User: The target is the Streptococcus replication initiator A N-terminal domain-containing protein.

Target sequence: MTYIFEDNCYYIPKILFQDAYYQDLSIDAIVVYTILKDKQKEVTSKGWIDSEGNIYLAYRLSEMQKMFGVGKKKMINILRMLEEHNLIEREREGVFYGYSLPYRMYINEI

Starting nanobody, numbered sequentially along the chain: DVQLQASGGGSVQAGGSLRLSCVASQNLSSIYMLGWYRQVPGSQRERVALIARRGLFYAGSVEGRFTISRDNAKNSIYLQMNNLKPEDSAVYYCRADRIKSYWGQGTQVTVSS

The predicted pose of the binder on its target:
């Protein structure tokens, strides 16, 4: 029987489990990466595109905590782990005369 | 955007050596993931060697024979390939990650027995 509900799933890239480079990623980090990668498909309407045409995510840390159901410290550690493995890159949008802008988060391909 | 130009491929006998070069269009000092991959037609690209935040990584099949390095002054990355085997024959691609992944056009390595 062929499974037909593929549009309602997240797809975890097998390389995250198969390649020794990723062997120290926690399961939590792998799931977070997968979901964030999928969120890129949904952000076109939000205008999260930089001046060079790259899609980024601009979720606040608290929004990600709620999205993944984790505490602040754990969320920070997950994002650091993803960044250490080059799965994400984070840049501040900048500071303009006392205004701090949110981080831009770029989701890298494997 | 980063543009990558790979070169240094060619034909060699088994046991020989080659040095691949990849020149980047921008300064490499801000790039935290640089690598060499290879692909035989009809197969997926295989990671061969990597310079990353966490250090150097090599595929098991090339460890001890290949050395990846970079020269930030020349905006270049290199793959020194020693003791080449026929199974090393492939198109070799350089890769750089800066916000997204950039790939060189590839350079052919052919190792005859």
């Amino acid at each position: 029987m062929t499974y037909i509900f593929e549009d309602n799933c997240y797809y975890i890239p097998k390389i995250l489990f198969q390649d020794a480079y990723y062997q120290d990623l926690s399961i939590d980090a792998i799931v977070v990466y997968t979901i964030l990668k999928d969120k890129q498909k949904e952000v076109t309407s939000k205008g999260w595109i930089d001046s060079e045409g790259n899609i980024y995510l601009a979720y606040r840390l608290s929004e990600m905590q709620k999205m993944f159901g984790v505490g602040k410290k754990k969320m920070i550690n997950i994002l650091r782990m993803l960044e250490e493995h080059n799965l994400i890159e984070r840049e501040r949008e900048g500071v303009f005369y006392g205004y701090s802008l949110p981080y831009r988060m770029y989701i890298n391909e494997i | 955007d980063v543009q990558l130009q790979a070169s240094g491929g060619g034909s060699v006998q088994a046991g020989g050596s080659l040095r691949l070069s990849c020149v980047a269009s921008q300064n490499l000092s801000s790039i935290y993931m640089l690598g060499w991959y290879r692909q035989v037609p009809g197969s997926q690209r295989e990671r061969v060697a990597l310079i990353a935040r966490r250090g150097l990584f090599y595929a098991g099949s090339v460890e001890g024979r290949f050395t990846i390095s970079r020269d930030n002054a020349k905006n270049s990355i290199y793959l020194q390939m020693n003791n080449l085997k026929p199974e090393d024959s492939a198109v070799y691609y350089c890769r750089a990650d800066r916000i997204k992944s950039y790939w060189g056009q590839g350079t052919q390595v052919t190792v005859s027995s």

All structures and binding outcomes here are computed predictions, not assay measurements.

Does the binder edit R95I, in CDR3, favour or disfavour binding?

Expert: It is predicted to disfavour binding. The binder's Arg95 hydrogen-bonds to the backbone of target Glu109, which an isoleucine side chain cannot do, and the mutant has no reliable pose. The starting design remains the parent, meaning the best design so far.

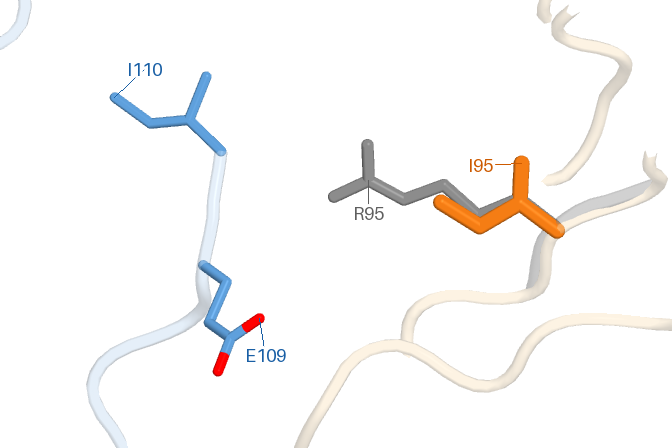
R95I overlaid on the parent's pose near target Glu109 and Ile110, with the old side chain gray, the new one orange and target residues blue. Dashes in these pictures mark polar contacts in a single prediction; the discussion ignores those that don't recur across predictions.

User: Does I31K, in CDR1, lose or gain affinity?

Expert: It gains predicted affinity and becomes the parent. Ile31 has no steady contact, whereas Lys31 forms a salt bridge with target Glu89 and a backbone hydrogen bond to target Asn86. A positive charge plausibly suits this acidic patch. Elsewhere, the backbone of binder Arg53 gains a bond to target Asn86, and that of Ile99 to target Asn108 and Glu109, while Arg95 loses its bond.

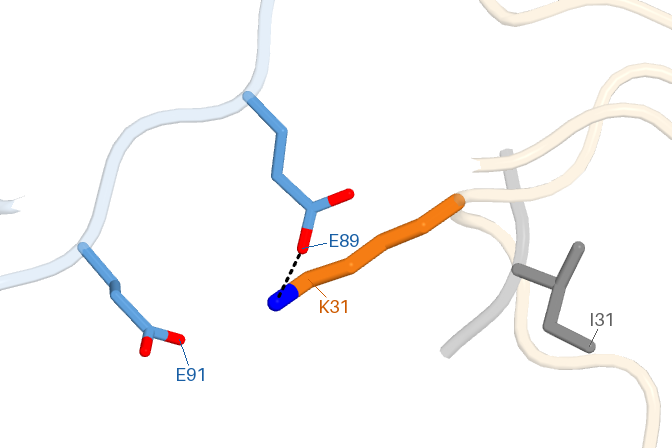
I31K with target Glu89 and Glu91.

User: Does the nanobody bind better with R95D?

Expert: No, it is predicted to bind far worse. Arg95 now only grazes target Ile110, yet with aspartate no dependable pose emerges. So light a contact does not explain the drop, though repulsion from the acidic target may contribute.

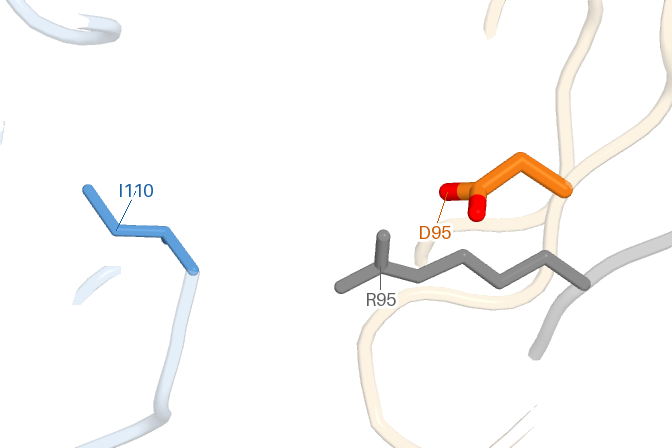
R95D beside target Ile110.

User: Would F57I, in CDR2, be expected to raise or lower binding?

Expert: Neither; predicted binding is about unchanged, so the parent stays. Both side chains rest against target Tyr21, suggesting that this contact needs no aromatic ring.

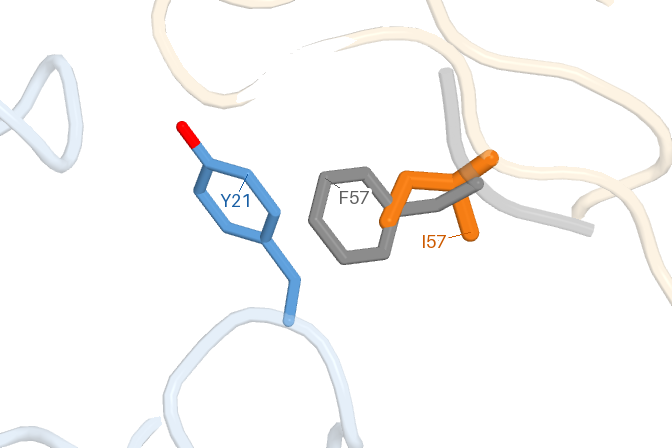
F57I beside target Tyr21.

User: Suppose CDR3 carries R98G and I99A. Is this a poorer binder?

Expert: Yes, a far poorer one in the prediction, with no trustworthy pose. Arg98 forms a salt bridge with target Glu89, and Ile99 lies against target Asn54 and Tyr106. The edits remove both charge and hydrophobic bulk, and this mutant cannot separate their effects.

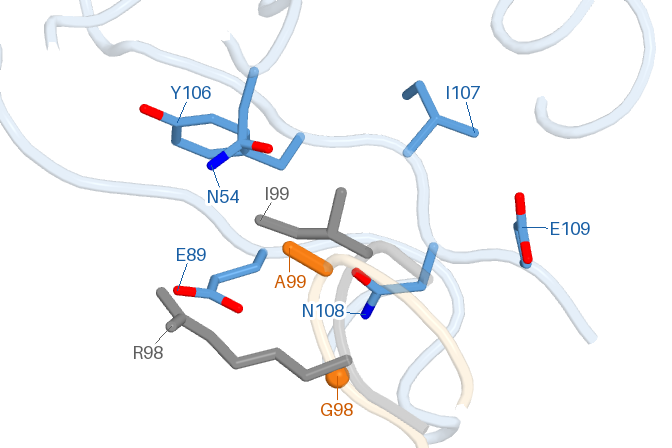
R98G and I99A overlaid on the parent's pose, near target Asn54, Glu89 and Tyr106.

User: Is L50E, in CDR2, predicted to improve on the parent?

Expert: No, it is a large step backward. Leu50 sits against target Tyr21, and the mutant cannot be placed with confidence. A carboxylate is probably a poor substitute for a hydrophobic group beside that ring.

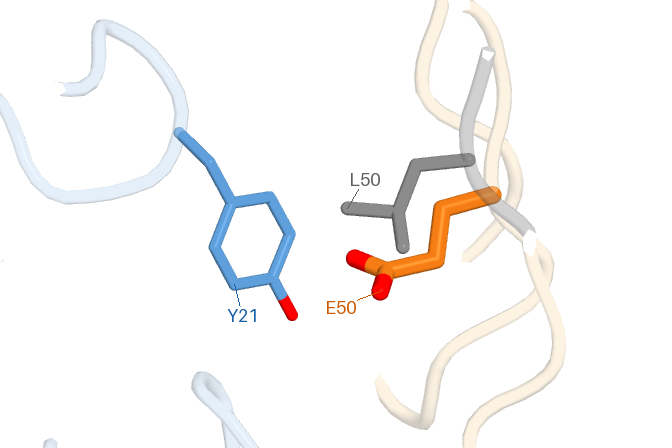
L50E beside target Tyr21.

User: Comment on whether F57N favours or disfavours binding.

Expert: It favours predicted binding and is carried forward. Asn57 keeps the contact with target Tyr21, and the binder's framework Arg47 settles against target Asp19 and Tyr21. Binder Ala52 and Arg53 lose contacts with target Tyr21 and the Glu83 backbone, respectively. The smaller, polar side chain may let Arg47 fit more closely.

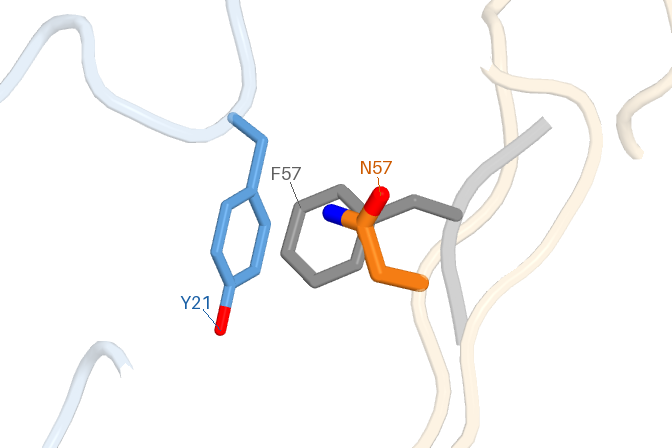
F57N with target Tyr21.

User: Does pairing R53H in CDR2 with D97N in CDR3 lose or gain affinity?

Expert: It gains modelled affinity, and both edits join the parent. His53 trades arginine's salt bridge with target Glu83 for contact with target Glu84, keeping its backbone bond to Asn86. Asp97 only brushes the target, whereas Asn97 hydrogen-bonds to the backbone of target Glu109. Removing a negative charge may help, but neither edit is tried alone.

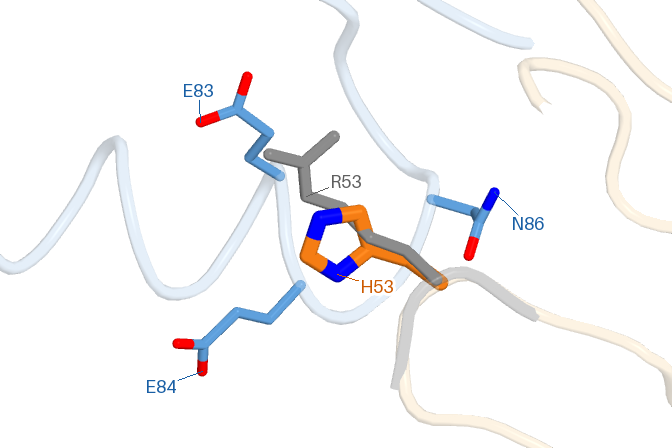
R53H with target Glu83, Glu84 and Asn86.

User: Is binding better with A52L and R54Q, both in CDR2?

Expert: No, it is computed to be worse. Leu52 makes fuller contact than alanine with target Tyr21 and Asn86. Gln54 bonds to the backbone of target Glu84, but lacks arginine's salt bridge to target Asp24 and hydrogen bond to His85. Binder His53 also loses its contacts. These losses may outweigh the added packing, though either edit could be responsible.

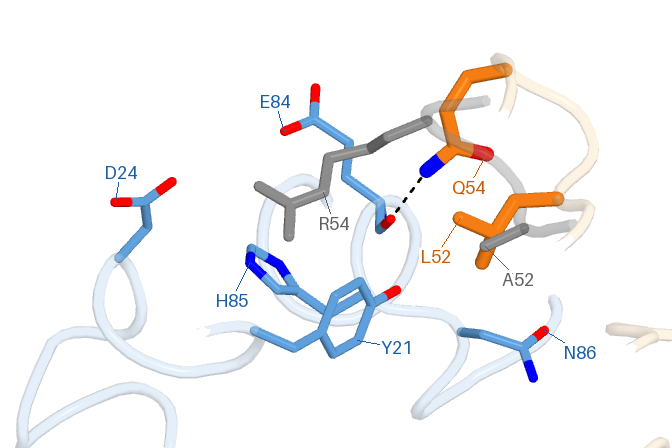
A52L and R54Q with target Tyr21, Asp24, Glu84, His85 and Asn86.

User: Would R54W together with R98F raise or lower binding?

Expert: Lower it sharply, according to the prediction. Trp54 lies against target Glu83 and Glu84, and Phe98 against target Glu89 and Tyr106, but the arginines' salt bridges to target Asp24 and Glu89 are gone. Aromatic packing seems unable to replace the two charges together.

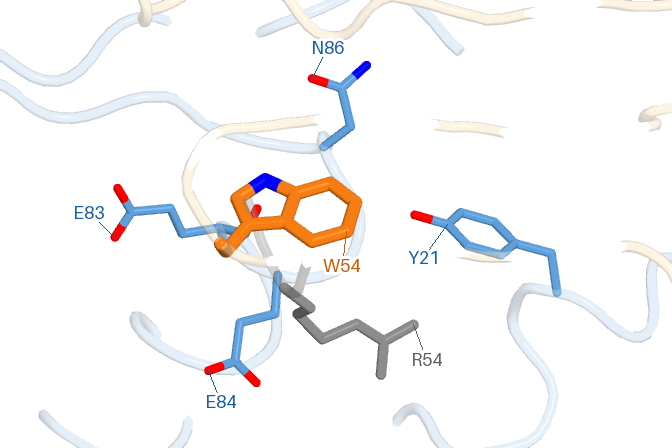
R54W, with the parent overlaid on the mutant's pose, near target Tyr21, Glu83, Glu84 and Asn86.

User: Suppose R98N is the only edit. Does the binder become poorer?

Expert: Yes, it is predicted to be much poorer, and no convincing pose is found. Neutral, shorter asparagine cannot reproduce the salt bridge to target Glu89, which suggests that Arg98 matters in its own right.

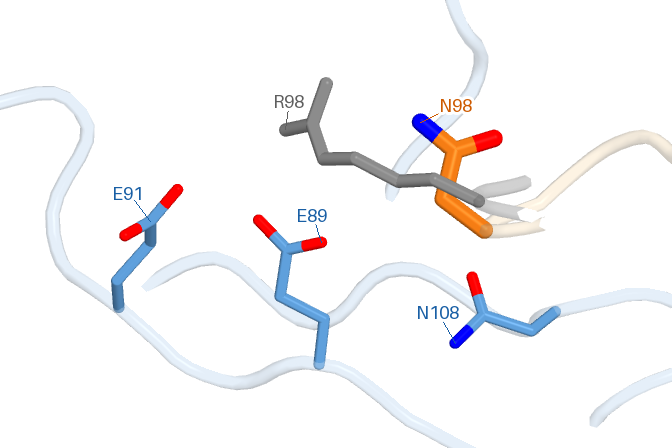
R98N overlaid on the parent's pose, near target Glu89, Glu91 and Asn108.

User: Is S101D, in CDR3, predicted to be an improvement?

Expert: No, a step backward. The backbone of Ser101 hydrogen-bonds to target Glu109, while Asp101 merely skims that residue and Ile110. Repulsion between the carboxylates is a plausible cause.

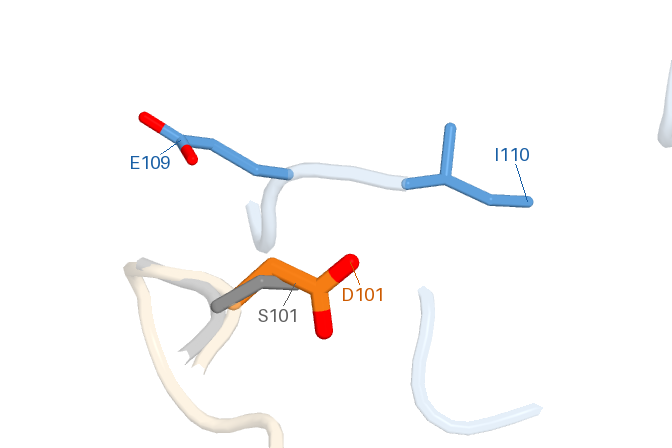
S101D with target Glu109 and Ile110.

User: Does R54K favour or disfavour binding?

Expert: It does neither in the prediction, so Arg54 stays. Lysine preserves the salt bridge to target Asp24 and the hydrogen bond to target His85, suggesting that either long, positive side chain serves.

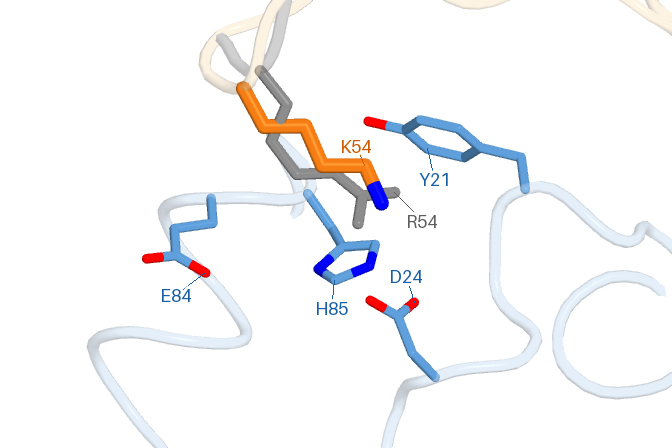
R54K with target Tyr21, Asp24, Glu84 and His85.

User: Does the N57W mutant lose or gain affinity?

Expert: It loses predicted affinity. Tryptophan keeps asparagine's contact with target Tyr21 and adds target Ala20, so the contacts alone do not explain the loss. The site may accommodate such bulk poorly.

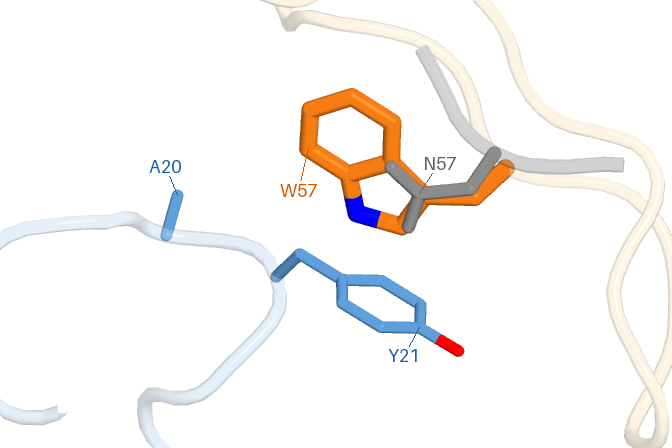
N57W with target Ala20 and Tyr21.

User: Does the nanobody bind better with R54F?

Expert: No, it is expected to bind worse. Phe54 leans on target Glu83 and Glu84 without arginine's links to target Asp24 and His85, and binder His53 loses its contacts too. This single edit supports the inference that position 54 prefers a positive charge.

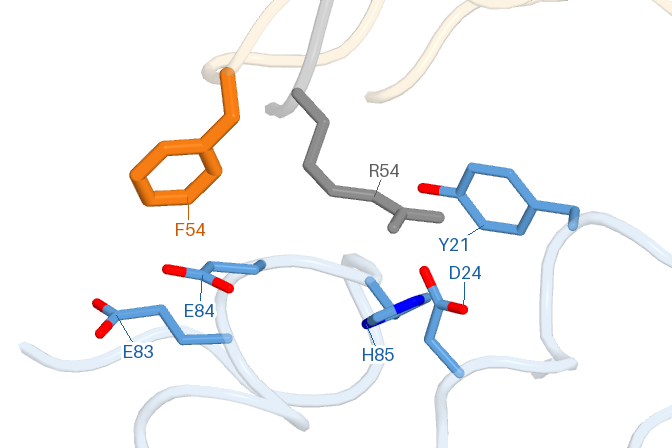
R54F with target Tyr21, Asp24, Glu83, Glu84 and His85.

User: Would H53K be expected to raise or lower binding?

Expert: Neither; computed binding is about level, and His53 stays. Lysine exchanges contact with target Glu84 for a salt bridge to target Glu83, retaining the backbone bond to target Asn86. An added salt bridge is apparently not always a gain.

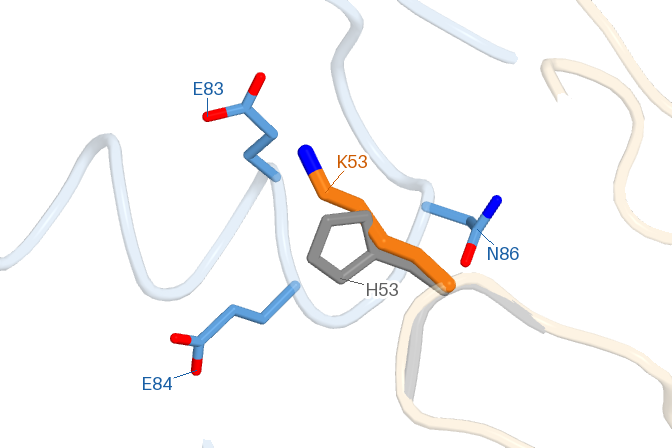
H53K with target Glu83, Glu84 and Asn86.

User: Suppose L50F is present. Is the binder poorer?

Expert: Yes, far poorer by prediction. Phenylalanine still meets target Tyr21, and binder Ala52 and Arg54 gain contacts. However, binder Arg47 loses its packing against target Asp19 and Tyr21, and Ile99 its backbone bond with target Glu109. The larger ring may shift how the whole nanobody sits.

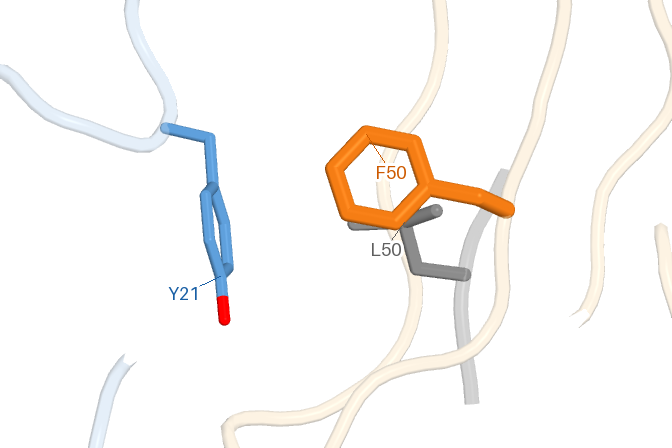
L50F beside target Tyr21.

User: Which design is best overall?

Expert: The one carrying I31K, R53H, F57N and D97N. It is predicted to bind far better than the start, with a confidently modelled interface.

Final sequence: DVQLQASGGGSVQAGGSLRLSCVASQNLSSKYMLGWYRQVPGSQRERVALIAHRGLNYAGSVEGRFTISRDNAKNSIYLQMNNLKPEDSAVYYCRANRIKSYWGQGTQVTVSS

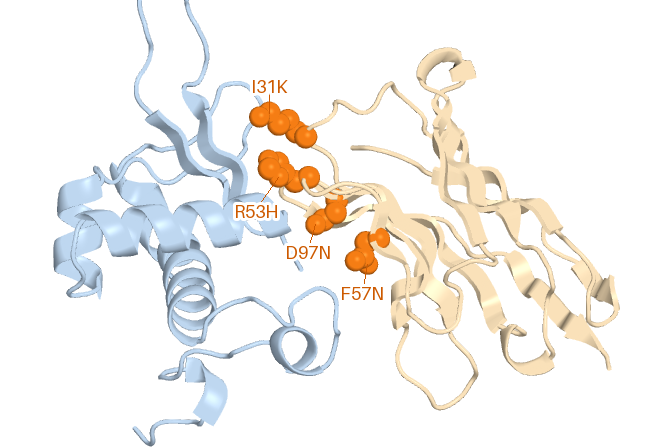
The final complex, with the target pale blue, the binder pale orange and side chains that differ from the start as orange spheres.

User: What does this target want from a binder?

Expert: The predictions favour well-placed positive charges facing its acidic surface: binder Lys31 and Arg98 at target Glu89, and arginine or lysine at position 54 reaching target Asp24 and His85. Position 53 accepts histidine or lysine, with its backbone bonded to target Asn86.

Around target Tyr21, they favour modest size: leucine at binder position 50 and asparagine at 57, alongside Arg47, which pairs with target Asp19. In CDR3, they favour keeping Arg95, Asn97, Ile99 and Ser101, which hydrogen-bond to the target's Asn108 to Ile110 stretch, the last two through their backbones. Ile99 also covers target Asn54 and Tyr106.

They argue against acidic residues at binder positions 50, 95 and 101, against replacing Arg95 or Arg98 with neutral residues, and against bulky aromatics at 50, 54 and 57, even where these add contacts.